Engineer: What is the target?

Analyst: A VapC family toxin from a type II toxin-antitoxin system in an Acidobacteriota bacterium. The site is mostly helical, with adjoining loops.

Engineer: The target sequence is MAEAAVAGERVLLDASALLAVIYEETGAGEVHEALRGQAVMSAVNVGEVVARLDEDGWTRREVAGVIDGFDLEIVPFDTAAAVLSGEFRSRTRRHAIGLGGRACVATAKQLGIPALTADPVWKKLRLPGVRVRCIGED

The starting nanobody, our binder, is EVQLVESGGGLVQPGGSLRLSCAASGGTGRIGVMGWFRQAPGKEREFVAAILFFDQRAAYADSVKGRFTISADNSKNTAYLQMNSLKPEDTAVYYCAKFGPRAGHDWGQGTLVTVSS

Modelled complex:
């Protein structure tokens, strides 16, 4: 008998998480699992991945093709997310988390879904209304 | 450094099919993304297809969508490109690549595909 449809929790990926899959870094398996479900990404963090791949020598067409292949739900960075990002600066500054990271956690708060990162420093964050999951942690 | 060896190129008539293989060896760890590129005489190298080895998720250039299929065999560290409905415009040297950080991809030496009557 067919089983009930699997209900998936959306997960918001930061740039480091997606790069971990692209380069098959330690801990990439947890991102693989998120990609099998409903993976979401802020347009800001897509831009960070693009910038990193460009620095790594990828051509524009290669980058576009690979990003499209992930078939991610890409969320625009709107004014509400920008305000939340600004509000989070004091709690993130001491951990050297810049605008990209703040955009990610702000968007995660807006959507009510966990943020998934490969950067272990995010475990130190205490942000109201934000759940953070960290891969590659040891 | 990974070594990439392409095979399967050749001469085929328009409408025909070929299957290219690219075996990766000598590297460390698992492969994340591999892909195929091609360079026709007098043109720049262009992206054809890429595949994420973990779940076989693939991306294609518009010019080959629906005709070419990329796949991977994780146990052999090998990517494949099935090329169907070939056109003279597909004539090129096809290069395999492992997508990588710092200074870009690792490249194979290429395999020639000629589509001609």
């Amino acid at each position: 008998m067919a089983e009930a449809a699997v209900a998936g929790e959306r997960v918001l990926l930061d740039a480091s998480a997606l790069l971990a899959v692209i380069y098959e870094e330690t801990g990439a398996g947890e991102v693989h699992e998120a990609l099998r479900g409903q993976a979401v990404m802020s347009a800001v963090n897509v831009g960070e991945v693009v910038a990193r791949l460009d620095e790594d020598g990828w051509t524009r067409r290669e980058v576009a093709g690979v990003i499209d292949g992930f078939d991610l739900e890409i969320v625009p960075f709107d004014t509400a997310a920008a305000v939340l990002s600004g509000e989070f600066r004091s709690r993130t500054r001491r951990h050297a988390i810049g605008l990209g990271g703040r955009a990610c956690v702000a968007t995660a708060k807006q959507l009510g879904i966990p943020a998934l990162t490969a950067d272990p420093v995010w475990k130190k964050l205490r942000l109201p209304g934000v759940r953070v999951r960290c891969i590659g942690e040891d | 450094e990974v070594q990439l060896v392409e095979s399967g190129g050749g001469l085929v008539q328009p409408g025909g099919s070929l299957r290219l293989s690219c075996a990766a060896s000598g590297g460390t760890g698992r492969i994340g993304v591999m892909g195929w590129f091609r360079q026709a005489p007098g043109k720049e190298r262009e992206f054809v297809a890429a595949i994420l080895f973990f779940d076989q998720r693939a991306a294609y250039a518009d010019s080959v969508k629906g005709r070419f299929t990329i796949s991977a065999d994780n146990s052999k560290n090998t990517a494949y490109l099935q090329m169907n409905s070939l056109k003279p415009e597909d004539t090129a040297v096809y290069y395999c690549a492992k997508f990588g950080p710092r200074a870009g991809h690792d490249w194979g030496q290429g395999t020639l595909v000629t589509v001609s009557s």

Analyst: Numbering is sequential along each chain, with no antibody scheme. Every structure and binding effect here is computed, not measured. Each mutant is compared with the incumbent, the best design so far.

Engineer: Does the binder gain or lose affinity with I to W at position 31 and F to L at position 99?

Analyst: Neither; predicted affinity is about the same, so the incumbent stays. In CDR1, I31 grazes the target's E24, while tryptophan finds no lasting partner. In CDR3, leucine keeps F99's contacts with the target's W58 and E62 but loses V66. New hydrogen bonds elsewhere may compensate.

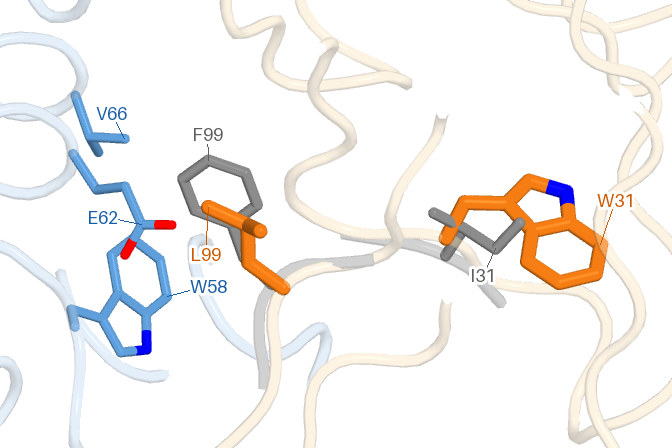
I to W at position 31 and F to L at position 99, with target W58, E62 and V66; old side chains are gray, new ones orange and target residues blue. The close-ups each come from a single predicted structure, whose polar contacts are dashed; the description keeps to bonds found in a majority of the models.

Engineer: Do L to I at position 52 and F to W at position 99 hurt or help?

Analyst: They hurt predicted binding, leaving no reliable pose. L52, in CDR2, lies against the target's hydrophobic V21 and F70. Branching nearer the backbone may fit poorly there, or tryptophan may crowd the target's W58.

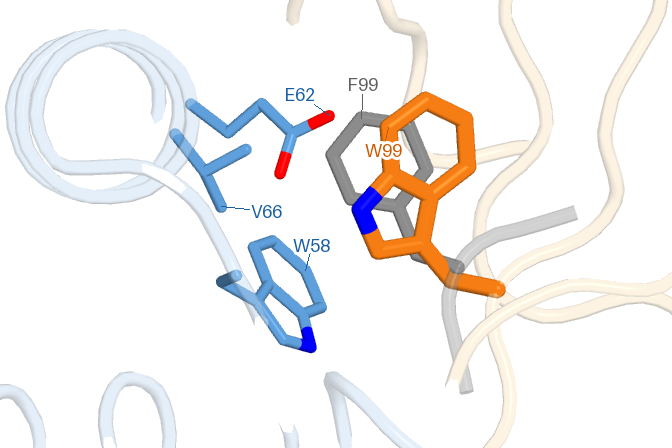
F to W at position 99, with target W58, E62 and V66.

Engineer: Does binding survive G to S at position 32 and G to D at position 104 intact?

Analyst: No, it is predicted to weaken sharply, with the pose uncertain. G32 skims the target's V21, I22 and E24, and G104 its D56. Side chains may not fit, and aspartate could repel D56.

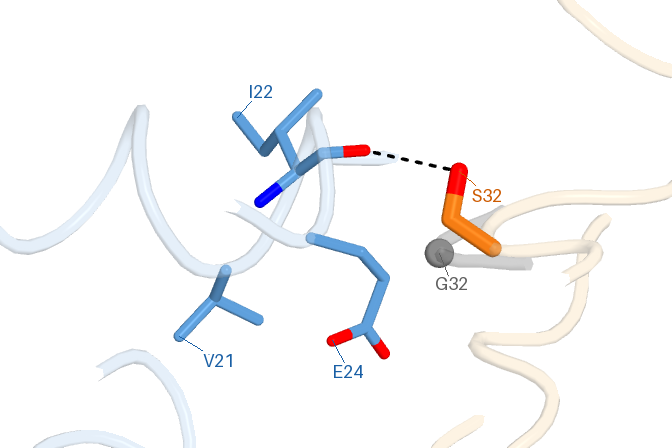
G to S at position 32, with target V21, I22 and E24.

Engineer: Suppose we introduce R to I at position 30 and G to Y at position 32. What happens?

Analyst: Binding would probably weaken greatly, and no dependable pose emerges. Isoleucine cannot make R30's salt bridge to the target's E24. Both mutants lacking G32 fare badly, suggesting tight space, though neither isolates that replacement.

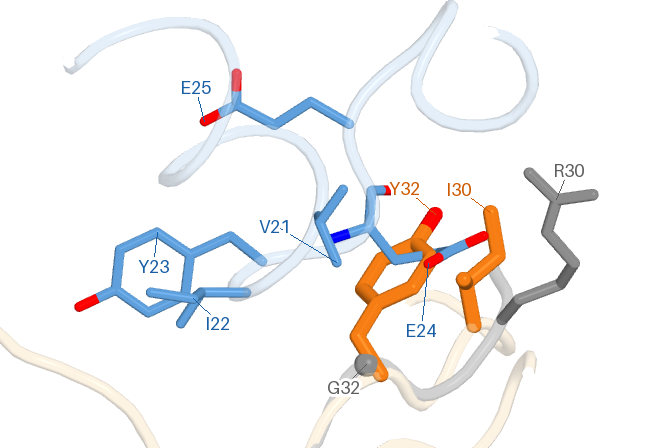
R to I at position 30 and G to Y at position 32, laid onto the incumbent's pose, with target V21 through E25.

Engineer: Should I worry that V to D at position 33 and F to V at position 99 might wreck binding?

Analyst: Yes, predicted binding is far worse, and the placement is unresolved. V33 rests on the target's I22, a nonpolar neighbour for a charge, while valine at 99 may be too short to cover the target's W58.

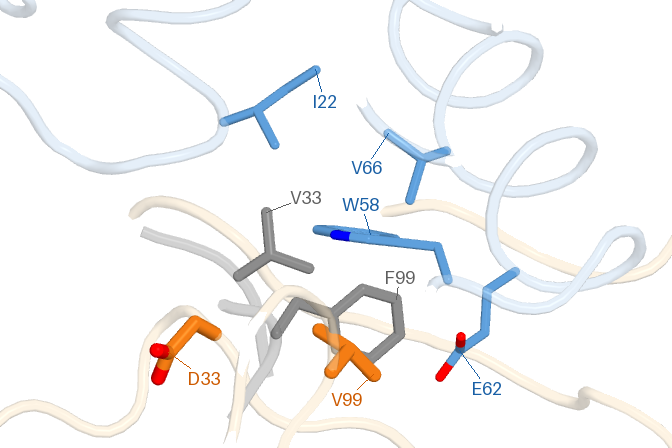
V to D at position 33 and F to V at position 99, with target I22, W58, E62 and V66.

Engineer: What follows from V to L at position 33 and F to R at position 54?

Analyst: Improvement, as predicted, making this the incumbent. The longer L33 trades the target's I22 for W58 and V66, plausibly filling hydrophobic space. R54 keeps phenylalanine's contact with the target's H32 and adds G29, while the binder's D55 gains a hydrogen bond to H32. Either replacement could be responsible.

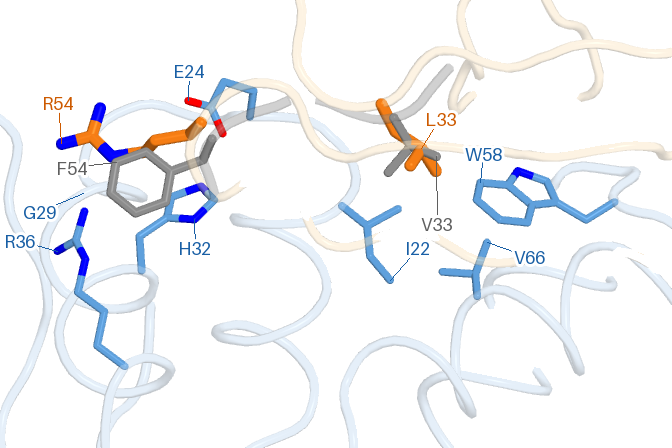
V to L at position 33 and F to R at position 54, with target residues including G29, H32, W58 and V66.

Engineer: Is affinity gained or lost with R to I at position 54 and A to S at position 58?

Analyst: The mutant loses predicted affinity. I54 still meets the target's H32 but not G29, so arginine's reach or charge may matter. Serine, like alanine, only brushes the target's G69.

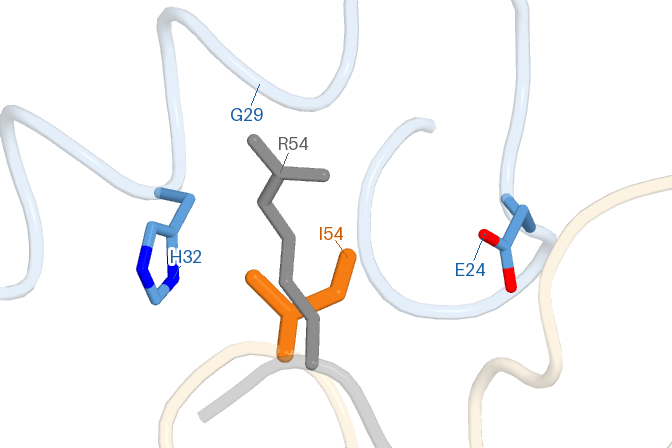
R to I at position 54, with target E24, G29 and H32.

Engineer: Do D to E at position 55 and R to L at position 57 help or hurt?

Analyst: They hurt in the prediction, and the pose is doubtful. Leucine cannot reproduce R57's hydrogen bonds to the target backbone at L35 and F70, and the longer glutamate may misalign with the target's H32. Neither explanation is isolated.

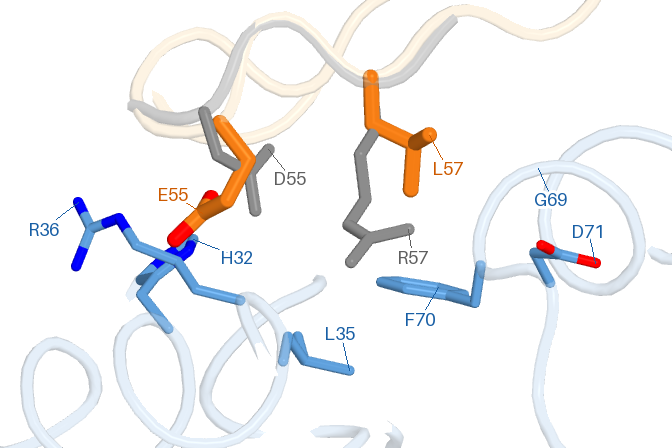
D to E at position 55 and R to L at position 57, laid onto the incumbent's pose, with target residues including H32, L35 and F70.

Engineer: Is binding intact after L to T at position 52 and A to V at position 59?

Analyst: No, computed binding falls steeply, without a trustworthy pose. Threonine offers the target's V21 and F70 less hydrophobic surface than leucine. A59 sits against the target's G65, where valine may be too bulky.

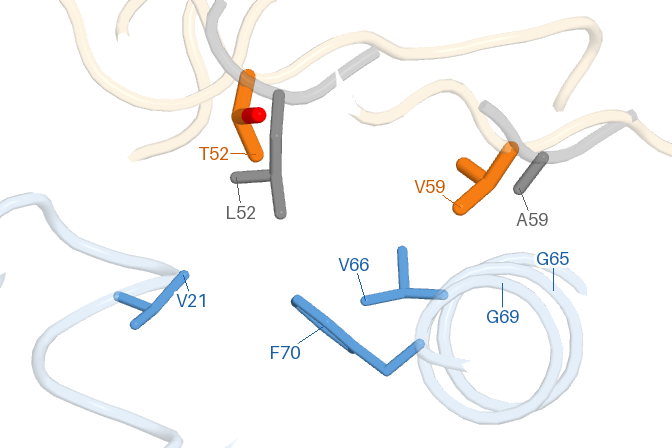
L to T at position 52 and A to V at position 59, with target residues including V21, G65 and F70.

Engineer: What would R to W at position 54 and F to W at position 99 do?

Analyst: They would probably weaken binding greatly; no clear pose results. Large rings may crowd the target's G29 and H32 at one position, and W58 and E62 at the other. Tryptophan at 99 again accompanies a loss, though never alone.

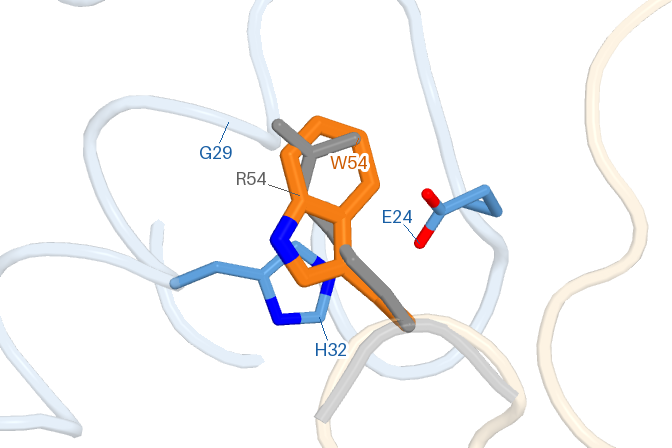
R to W at position 54, with target E24, G29 and H32.

Engineer: I'm worried L to I at position 33 and H to F at position 105 might wreck binding. Should I be?

Analyst: Yes, binding is predicted to worsen, with the geometry unsettled. Isoleucine may miss leucine's fit against the target's W58 and V66, and phenylalanine cannot make H105's hydrogen bond to the target's E62.

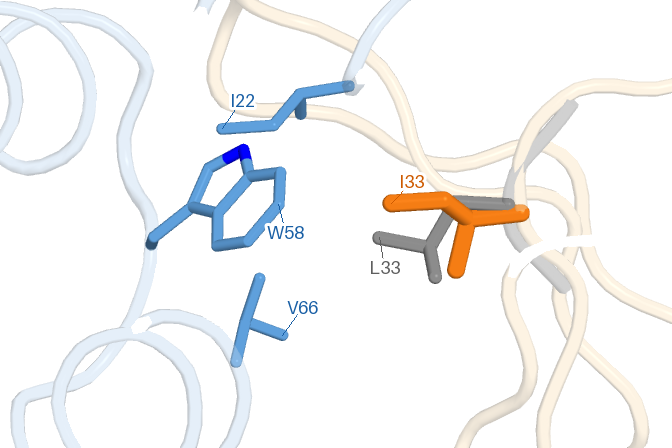
L to I at position 33, laid onto the incumbent's pose, with target I22, W58 and V66.

Engineer: Sum up L to M at position 52 and R to H at position 54.

Analyst: Decline, predicted to be large, with no convincing pose. Flexible methionine may fit the target's V21 and F70 less snugly, while histidine lacks arginine's length and dependable charge near the target's G29 and H32.

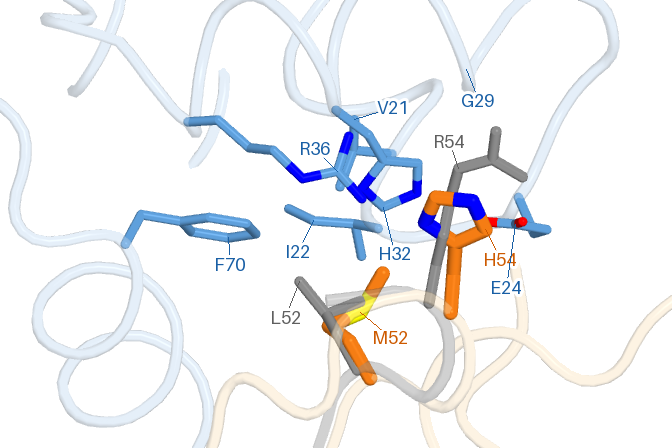
L to M at position 52 and R to H at position 54, with target residues including V21, H32 and F70.

Engineer: Do D to S at position 55 and R to I at position 57 raise or lower affinity?

Analyst: They raise predicted affinity substantially, giving a new incumbent. S55 keeps the hydrogen bond to the target's H32 and also nestles against it. I57 retains the target's L35 but gives up F70 and arginine's hydrogen bonds, so those were evidently dispensable in this pairing. The contacts alone don't explain so large a gain.

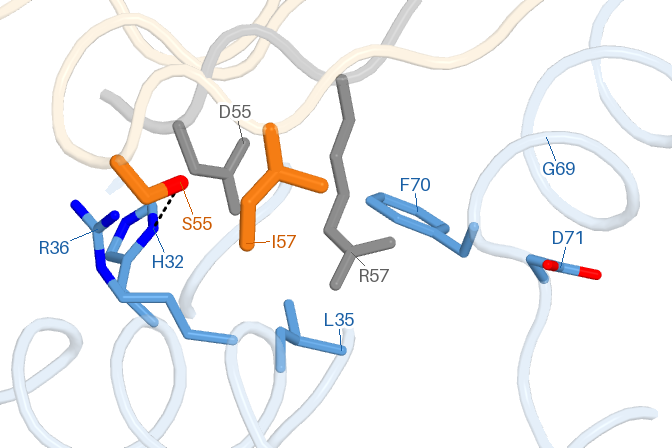
D to S at position 55 and R to I at position 57, with target residues including H32, L35 and F70.

Engineer: Do R to G at position 102 and H to R at position 105 hurt or help?

Analyst: They help greatly in the prediction, and this mutant becomes the incumbent. R105 leaves histidine's partners, the target's W58 and E62, to hydrogen-bond with the E55 backbone and lie against G57. Position 102 still only skims the target's D56, though glycine may let CDR3 settle. The binder's L33 also trades the target's V66 for I22 and F70, gaining a backbone hydrogen bond to I22. The replacements share the credit.

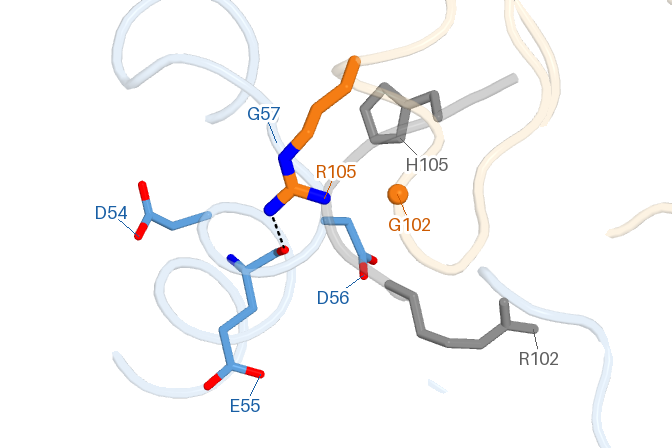
R to G at position 102 and H to R at position 105, the old binder laid onto the new pose, with target D54 through G57.

Engineer: Does binding survive Q to G at position 56 and G to L at position 100?

Analyst: No, modelled binding weakens sharply. Position 56 has no stable partner either way, and position 100 still grazes the target's Y23 and D56. Although F99 gains contacts, R105 loses its hold on the target's E55 and G57, and A103 its backbone bond to D56. Leucine may distort CDR3.

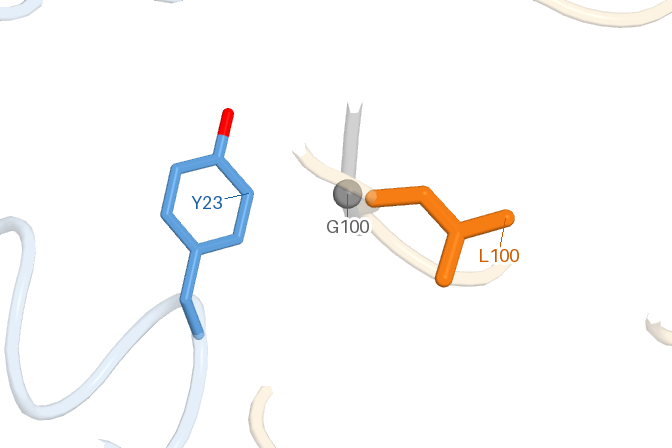
G to L at position 100, with target Y23.

Engineer: Suppose we introduce S to K at position 55 and G to E at position 102. What then?

Analyst: Binding would probably be much weaker. K55 gains a salt bridge to the target's E33 but loses the hydrogen bond to H32. E102 drifts from the target's D56, perhaps repelled, and the binder's A103 and G104 lose their backbone bonds to it.

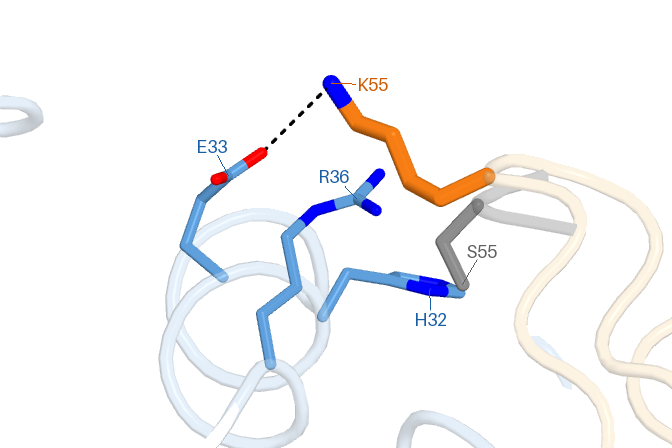
S to K at position 55, with target H32, E33 and R36.

Engineer: Which design is best overall?

Analyst: The one carrying L33, R54, S55, I57, G102 and R105. It is predicted to bind far better than the start, with a confidently modelled interface: EVQLVESGGGLVQPGGSLRLSCAASGGTGRIGLMGWFRQAPGKEREFVAAILFRSQIAAYADSVKGRFTISADNSKNTAYLQMNSLKPEDTAVYYCAKFGPGAGRDWGQGTLVTVSS

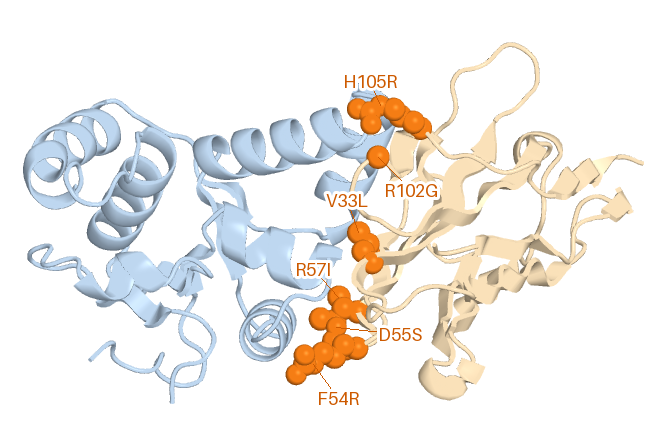
The final complex, target pale blue and binder pale orange, with side chains that differ from the start as orange spheres.

Engineer: What does this target want from a binder?

Analyst: The predictions favor a hydrophobic core, with binder L33, L52 and F99 covering the target's V21, I22, W58, V66 and F70, helped by framework F37 and F47. Around it, they favor R54 pairing with the target's E24, a small polar S55 at H32, and I57 against L35. Framework R45, E46 and K65 add salt bridges.

In CDR3, they favor glycines at 100, 102 and 104, backbone bonding to the target's D56, and R105 reaching the E55 backbone. Since replacements came in pairs, the cautions are inferences: avoid side chains at 32, charge at 33, replacing L52, bulk at 59, tryptophan at 99, and acidic residues facing the target's D56.